Mutations in a minibinder against a FabA-like domain protein

A tyrosine stood out at the binding site of the target, a FabA-like domain protein from Capnocytophaga: its ring met a helix of the 66-residue minibinder, while the strand bearing it paired with the binder's first strand. Every structure and outcome described here reflects a computational prediction of the interface, not a laboratory measurement.

Target sequence: MNIPIQQYLPHRAPMQMVDTITNISSTHVVTEFTISSSCIFIAKGVFAEIGLIENMAQTCSAIVGQFIYELHDKPNLIGYISTIKKSEIYELPIEGQTIRTEATLLSQIDTEDYTLCAMKCSTYEQSTFLATAELNLVIKNLSL

Starting binder sequence: GRPIVKLIKEEDGDAVIFVQDRNGKVKIKEVPKSEIKDFIEKGELDEFLPEVPQEEVDFVKKLLLQ

Co-folded model of the target and the binder:
């Protein structure tokens, strides 16, 4: 499976921090992102921590995006990180590398205007474990 | 298209705000927790997000003040 992220989320270059969805279910998603030299979060060839966190947030948001897409109403979804817990970053990836991020939905609460999600994320480059975090997301539907 | 605003609020309450404008340009602002209230009250957030619909700006303010 290889779904371009643009089908589920509104982010575009240079704020797009996910390229493709390689696996997705109702509670789990796996994405890939190739770090280009023009990426806005590159400093001296290294992809910054904030970029990894945004990559994780966009990966998590795709779980909610798939449900909206399946209802044939394709609103734009923006996830806002309201809390980062238990984050550990062991190694930052560099320009040219492709990172794989896996996210699991821990809990979800839907309201009239937004969705609250708790997620657990892990990011890898090949076999190397780069980072993990628990995120609380507020996902708002941007209809216009 | 449209401007896209992102917020990352860290566990300690510090915030990072980014916006991608209609031309694709990205601005980033880091706001320490102790400065968030002043950042909003002095209109600095509004100045940082001039092309963003007020409803979204108000939502960001709500999340910043939690």
């Amino acid at each position: 499976m290889n779904i371009p992220i643009q089908q589920y989320l509104p982010h575009r270059a240079p704020m797009q921090m996910v390229d493709t969805i390689t696996n997705i279910s109702s509670t789990h998603v796996v994405t890939e992102f190739t770090i280009s030299s023009s990426c806005i979060f590159i400093a001296k060839g290294v992809f910054a921590e904030i970029g990894l966190i945004e990559n994780m947030a966009q990966t998590c948001s795709a779980i909610v995006g798939q449900f909206i897409y399946e209802l044939h109403d394709k609103p734009n979804l923006i996830g806002y990180i309201s809390t980062i817990k238990k984050s550990e970053i062991y190694e930052l990836p560099i320009e040219g590398q492709t990172i794989r991020t896996e996210a699991t939905l821990l809990s979800q609460i839907d309201t009239e205007d937004y969705t609250l999600c708790a997620m657990k994320c892990s990011t890898y480059e090949q076999s190397t474990f780069l980072a993990t975090a628990e995120l609380n997301l507020v996902i708002k539907n941007l209809s216009l | 298209g449209r401007p896209i605003v992102k917020l990352i609020k860290e566990e300690d309450g510090d915030a990072v705000i980014f916006v991608q404008d209609r031309n694709g340009k990205v601005k980033i602002k880091e706001v320490p927790k102790s400065e968030i209230k002043d950042f909003i009250e002095k209109g600095e957030l509004d100045e940082f997000l001039p092309e963003v619909p007020q409803e979204e700006v108000d939502f960001v303010k709500k999340l910043l003040l939690q």

Initially, the binder's strands covered a largely nonpolar surface including target M15, F41, I50 and I53, and binder F59 and L63 rested on the tyrosine, target Y80. Each variant carried one binder mutation and was compared with the incumbent, the best design so far, from which it was made.

The binder loop mutation R2K was modeled, and it appeared to impair binding. The arginine had only grazed target N76, L142, S143 and L144, yet the lysine variant could not be placed reliably. Such marginal contacts did not explain the result, and R2 was kept.

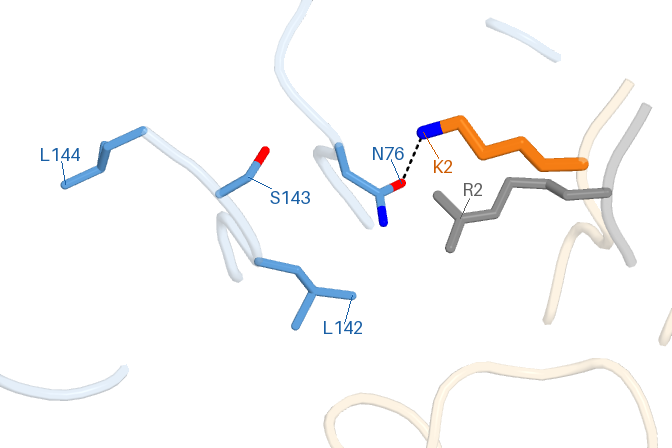
Binder R2K beside target N76, L142, S143 and L144, with the old side chain gray, the new one orange and target residues blue. The close-ups each come from a single predicted structure, whose polar contacts are dashed; the text goes by what most predictions agree on, which may be fewer bonds.

Computationally, the binder carrying F59E bound unfavorably compared with the incumbent. From the third helix, the phenylalanine had lain against target Y80, Y114, V138 and K140; with glutamate, no dependable binding arrangement emerged. Burying a carboxylate among mostly nonpolar groups probably cost more than the nearby lysine could repay. F59 stayed.

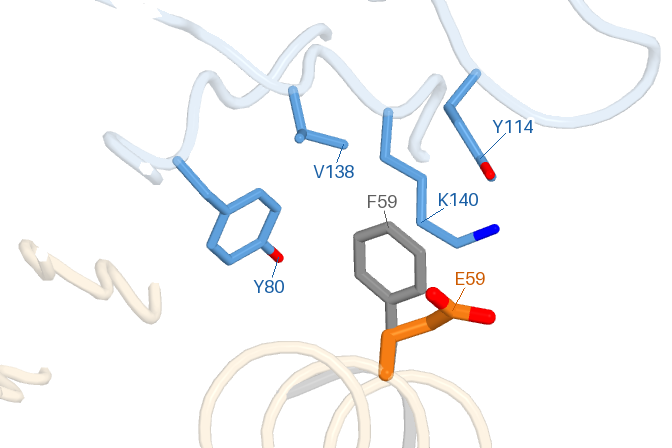
Binder F59E, overlaid on the earlier design's pose, with target Y80, Y114, V138 and K140.

The predicted consequence of L63P was weakened binding. The leucine had contacted target Y80 and V138, whereas the proline variant had no well-defined position on the target. Proline lacks the backbone NH needed for helical hydrogen bonding, so it may have distorted the third helix as well as removing a nonpolar contact. L63 was retained.

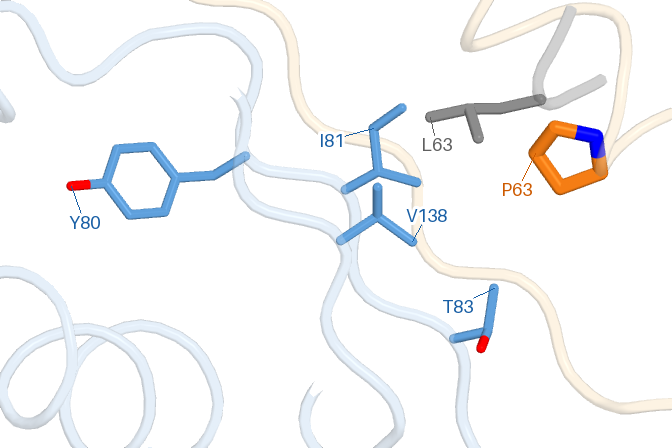
Binder L63P with target Y80, I81, T83 and V138.

With R2L, the binder's modeled hold on the target was looser. The arginine's glancing contacts again gave way to an uncertain placement, and the starting design stood. Since neither a charged nor a nonpolar replacement served, something specific to arginine may have mattered, although the contacts did not reveal what.

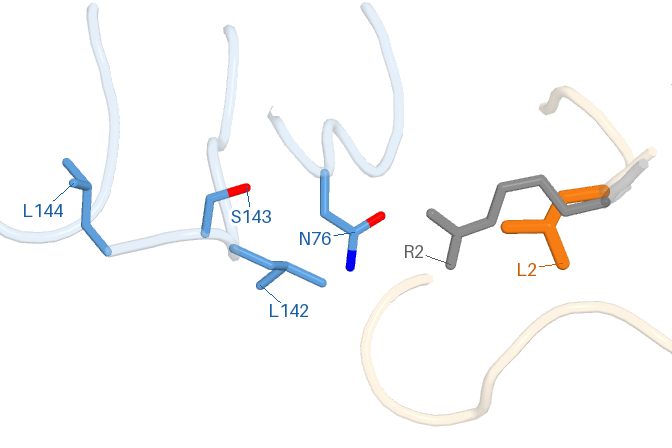
Binder R2L near target N76, L142, S143 and L144.

Versus the incumbent, the G24F variant was predicted to be about as good a binder. The glycine, in the third strand, had brushed target P14, while phenylalanine leaned on target R12. Binder K9 gained a backbone hydrogen bond with target I84 but lost contact with target S82. These exchanges apparently offered no net benefit, and the mutation was not adopted.

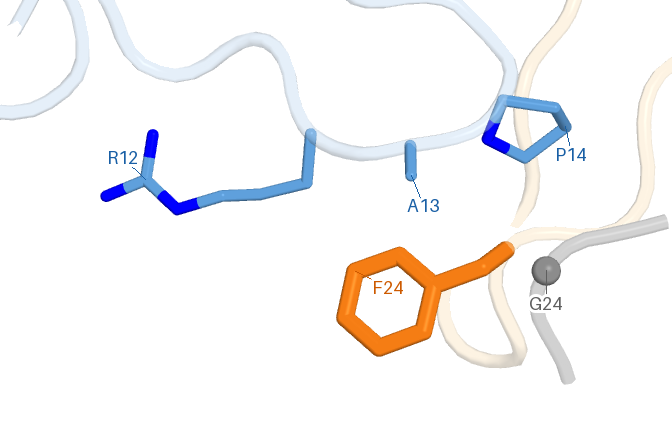
Binder G24F with target R12, A13 and P14.

When E10W was modeled, it appeared to enhance binding. Glutamate in the first strand had scarcely reached target I84, but tryptophan settled against target I50, I53 and I84. A broad indole ring plausibly suited this isoleucine cluster better than a charge did. Along the same strand, binder K6 gained a hydrogen bond to target H11, and binder L7 and I8 gained contacts with target Y80 and I84, respectively. This variant became the incumbent.

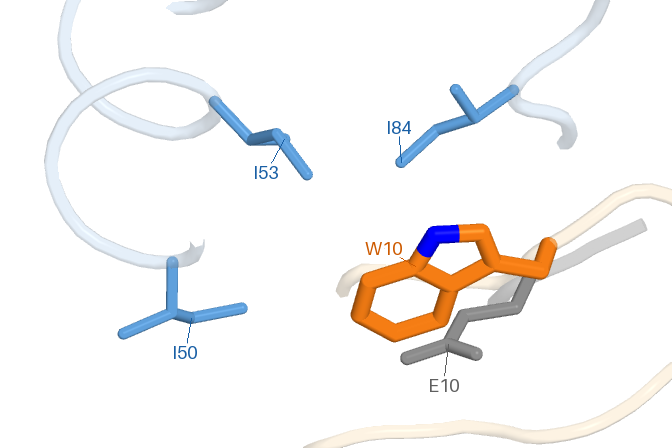
Binder E10W with target I50, I53 and I84.

Computationally, the binder carrying E11M bound comparably to the incumbent. Either loop residue touched target T83 and K85 and formed a backbone hydrogen bond with target I84, suggesting that the charge was dispensable. Elsewhere, binder E56 reached target Y80, while binder I8 and V16 left target I50 and binder E55 lost its salt bridge to target K140. E11 was kept.

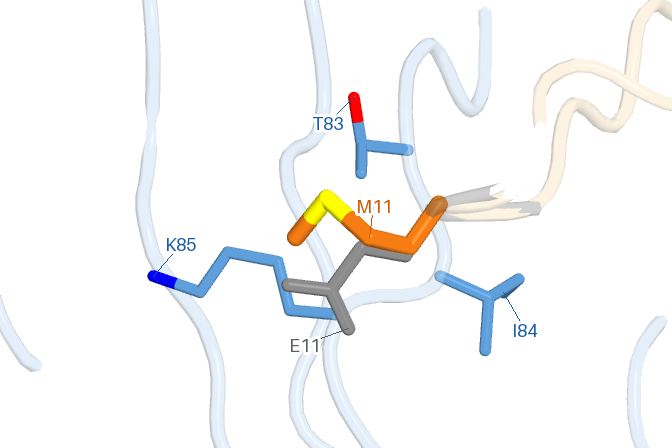
Binder E11M with target T83, I84 and K85.

The predicted consequence of F59H was greatly weakened binding. Phenylalanine had spanned target Y80, Y114, V138 and K140, whereas histidine met only Y80. More distant contacts also disappeared, including that of binder W10 with target I53. Although aromatic, histidine is considerably more polar, which probably made it a poor match for this patch. The variant was discarded.

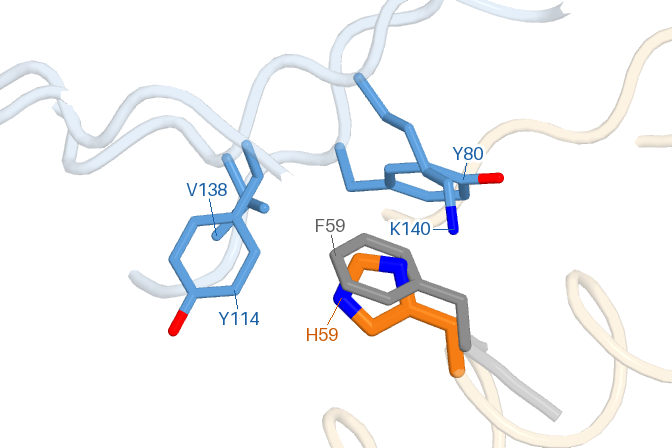
Binder F59H with target Y80, Y114, V138 and K140.

V26L loosened the binder's computed hold on the target. Valine in the third strand had fitted against target P14, M15 and I40, and leucine kept M15 and I40 but lost P14. The compact, beta-branched valine may have better suited both the strand and the contour of these target loops, and it was retained.

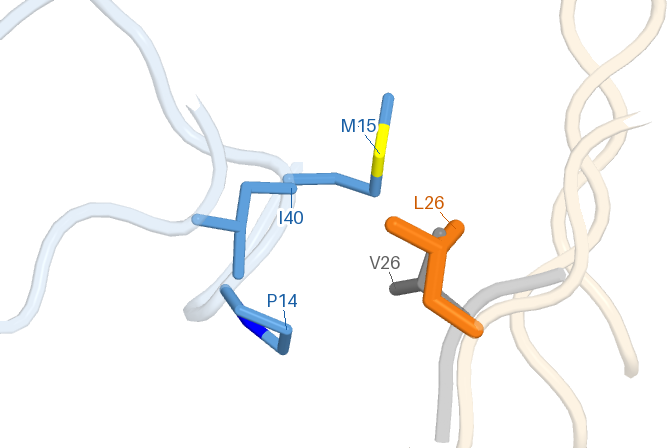
Binder V26L with target P14, M15 and I40.

Versus the incumbent, the W10D variant was expected to be the weaker binder. Tryptophan's coverage of target I50, I53 and I84 shrank to a faint contact between aspartate and I84, and binder K6 lost its hydrogen bond to target H11. Both acidic residues had now fared worse than tryptophan, consistent with a preference for nonpolar bulk. W10 stayed.

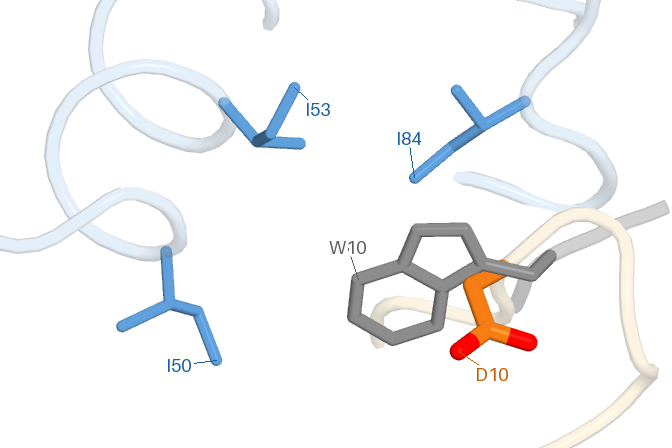
Binder W10D with target I50, I53 and I84.

The modeled mutation V60E appeared to impair binding severely. Both valine and glutamate lay against target Y80 from the third helix, so the likely penalty was a charge partly shielded from water beside the ring. Binder I4 gained contacts with target P10 and H11, but binder W10 lost target I53 and binder V16 lost target I50. V60 was kept.

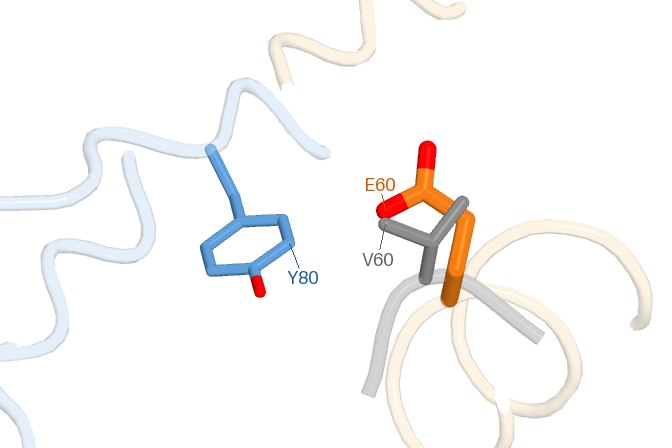
Binder V60E beside target Y80.

Computationally, the binder carrying K6S bound favorably compared with the incumbent. The first-strand lysine had formed a salt bridge with target E54, hydrogen-bonded to target H11 and the G79 backbone, and lain along target H11 and M15. Serine simply hydrogen-bonded to E54. Meanwhile, binder K9 gained a backbone bond with target T83 and binder I4 and E56 gained contacts, although binder I8 and E55 lost some. A small polar residue may have satisfied E54 with less crowding. K6S was carried forward with E10W.

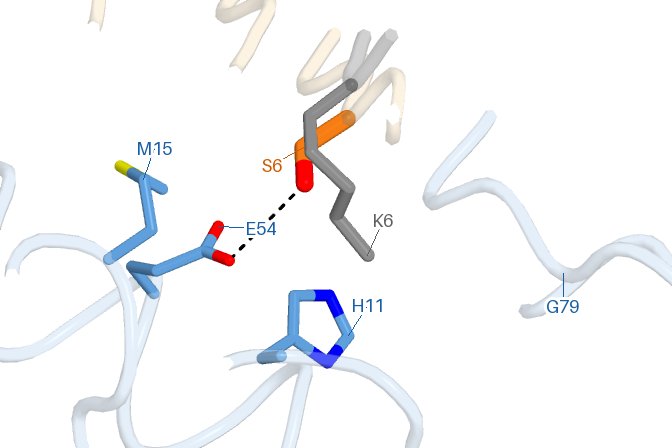
Binder K6S with target H11, M15, E54 and G79.

The computed consequence of S6N was weakened binding. Asparagine kept the hydrogen bond to target E54 and added one to target H11, while binder W10 lost contact with target I53. As with lysine, additional polar contacts brought no advantage over serine, suggesting that small size mattered more here. S6 remained.

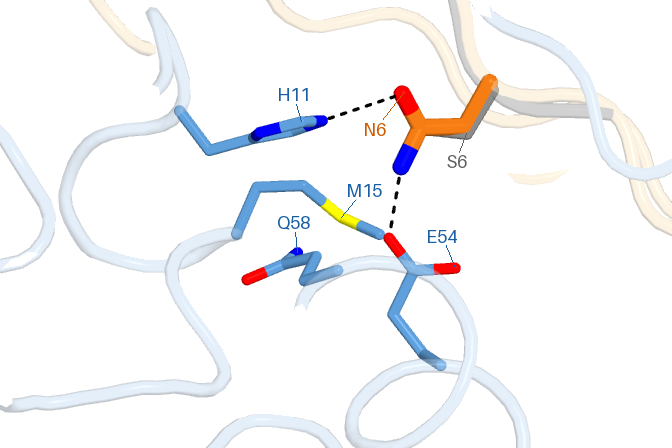
Binder S6N with target H11, M15, E54 and Q58.

With F18M, the binder's predicted hold on the target was tighter. Phenylalanine in the second strand had touched target M15, F41 and I50; methionine kept the first two. Binder I8 regained target I50, binder I28 reached target F41 and binder V5 met target Y80, although the backbone bond between binder K9 and target T83 was lost. A flexible nonpolar chain perhaps let its neighbors settle closer. The incumbent became K6S+E10W+F18M.

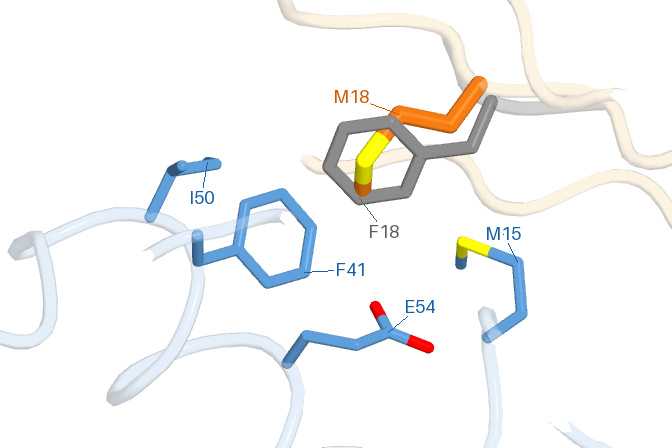
Binder F18M with target M15, F41, I50 and E54.

Versus the incumbent, the M18Q variant was predicted to be the weaker binder. Glutamine stayed against target M15 and hydrogen-bonded to target E54, but gave up methionine's contact with target F41. Because the two side chains are similar in length, nonpolar character was probably the deciding property. M18 was retained.

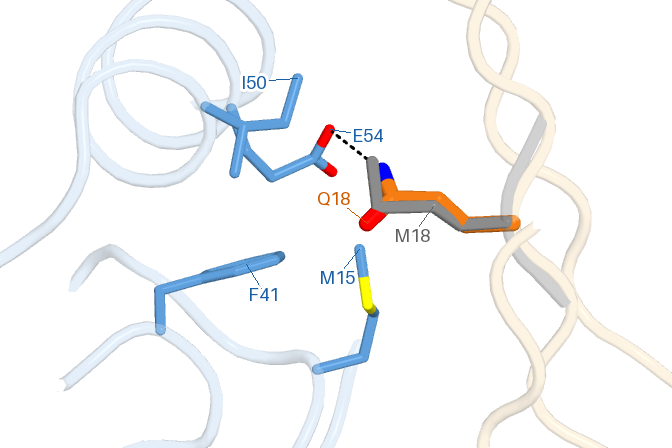
Binder M18Q with target M15, F41, I50 and E54.

When F59I was modeled, it appeared to leave binding essentially unaffected. Isoleucine touched target Y80 without reaching Y114, V138 or K140, and binder L63 gained contact with target S82. Histidine had also met Y80 alone, in an earlier incumbent, yet fared much worse. This contrast suggested that hydrophobicity mattered more than reach or aromaticity. Without a gain, F59 stayed.

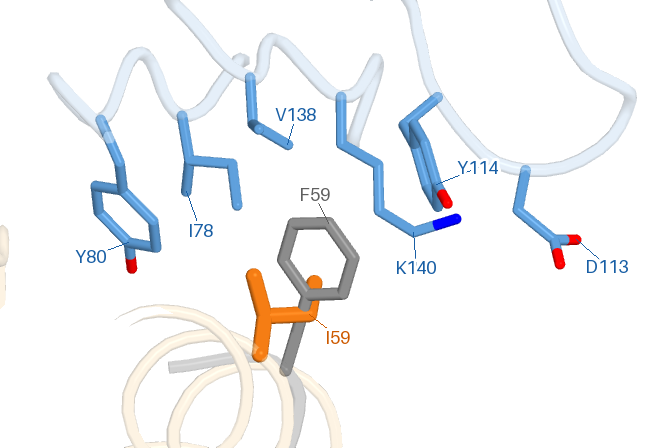
Binder F59I with target I78, Y80, D113, Y114, V138 and K140.

Computationally, the binder carrying F59S bound less favorably than the incumbent. Serine hydrogen-bonded to target K140 but abandoned target Y80, Y114 and V138, and binder K62 lost its salt bridge with target D113. Like glutamate and histidine, serine apparently could not stand in for a nonpolar side chain here. The incumbent was unchanged.

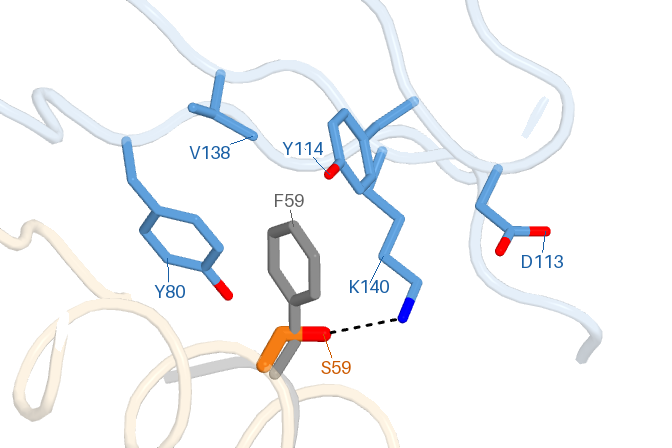
Binder F59S with target Y80, D113, Y114, V138 and K140.

The predicted consequence of Q66M was preserved binding. At the binder's C terminus, glutamine and methionine alike only skimmed target Y114, so the position was probably too peripheral to matter much. Binder V5 and E56 lost contacts with target Y80 and I78, respectively, at no evident cost. Q66 was kept.

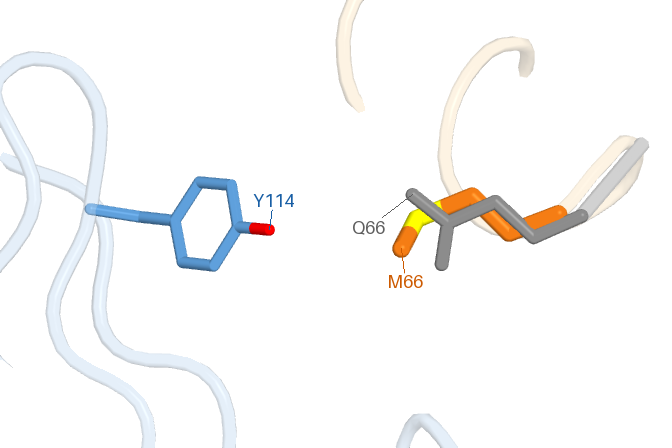
Binder Q66M beside target Y114.

L7W made the binder's modeled hold on the target much looser. Leucine had rested on target Y80 while its backbone hydrogen-bonded to target I81. Tryptophan touched target Y80 and S82, but that backbone bond vanished, as did the contact of binder L63 with Y80. The bulky ring likely disturbed both the strand pairing and the adjacent helix. L7 was retained.

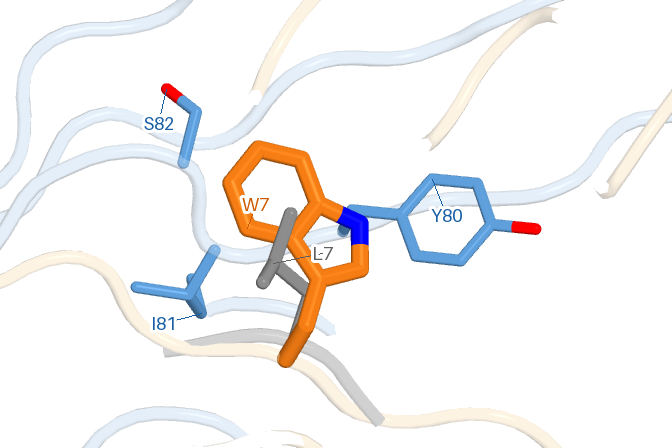
Binder L7W with target Y80, I81 and S82.

The best design overall was K6S+E10W+F18M, which had a confidently modeled interface and was predicted to bind far better than the starting design.

Final binder sequence: GRPIVSLIKWEDGDAVIMVQDRNGKVKIKEVPKSEIKDFIEKGELDEFLPEVPQEEVDFVKKLLLQ

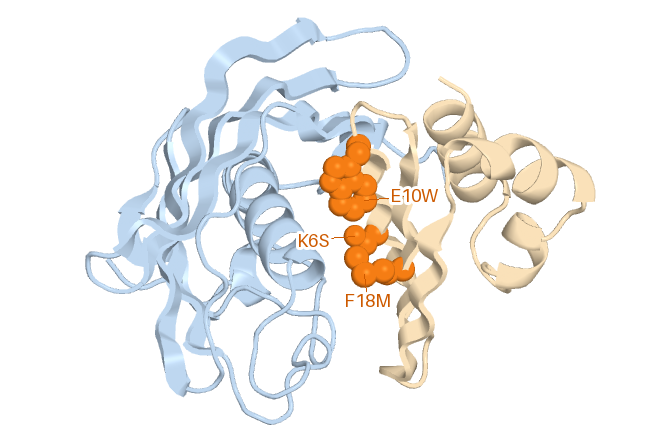
The whole final complex, with the target pale blue, the binder pale orange and the side chains of K6S+E10W+F18M as orange spheres.

Taken together, the predictions favored a binder whose first strand paired with the target backbone at I81 and I84. Along that strand, they preferred a small hydrogen-bonding serine at position 6 facing target E54, leucine over tryptophan at 7, and a large hydrophobic residue at 10 over the target's isoleucines. In the neighboring strands, they favored flexible, nonpolar methionine at 18 against target M15 and F41, and compact valine at 26. Around target Y80, they called for nonpolar helix residues: phenylalanine or isoleucine at 59, valine at 60 and leucine at 63.

The predictions disfavored acidic residues at binder positions 10 and 60, polar ones at 18 and 59, proline at 63 and, for unclear reasons, either replacement tried for R2. Binder positions 11, 24 and 66 each tolerated the one mutation tested. An added side-chain hydrogen bond did not compensate when it came with the loss of nonpolar contact.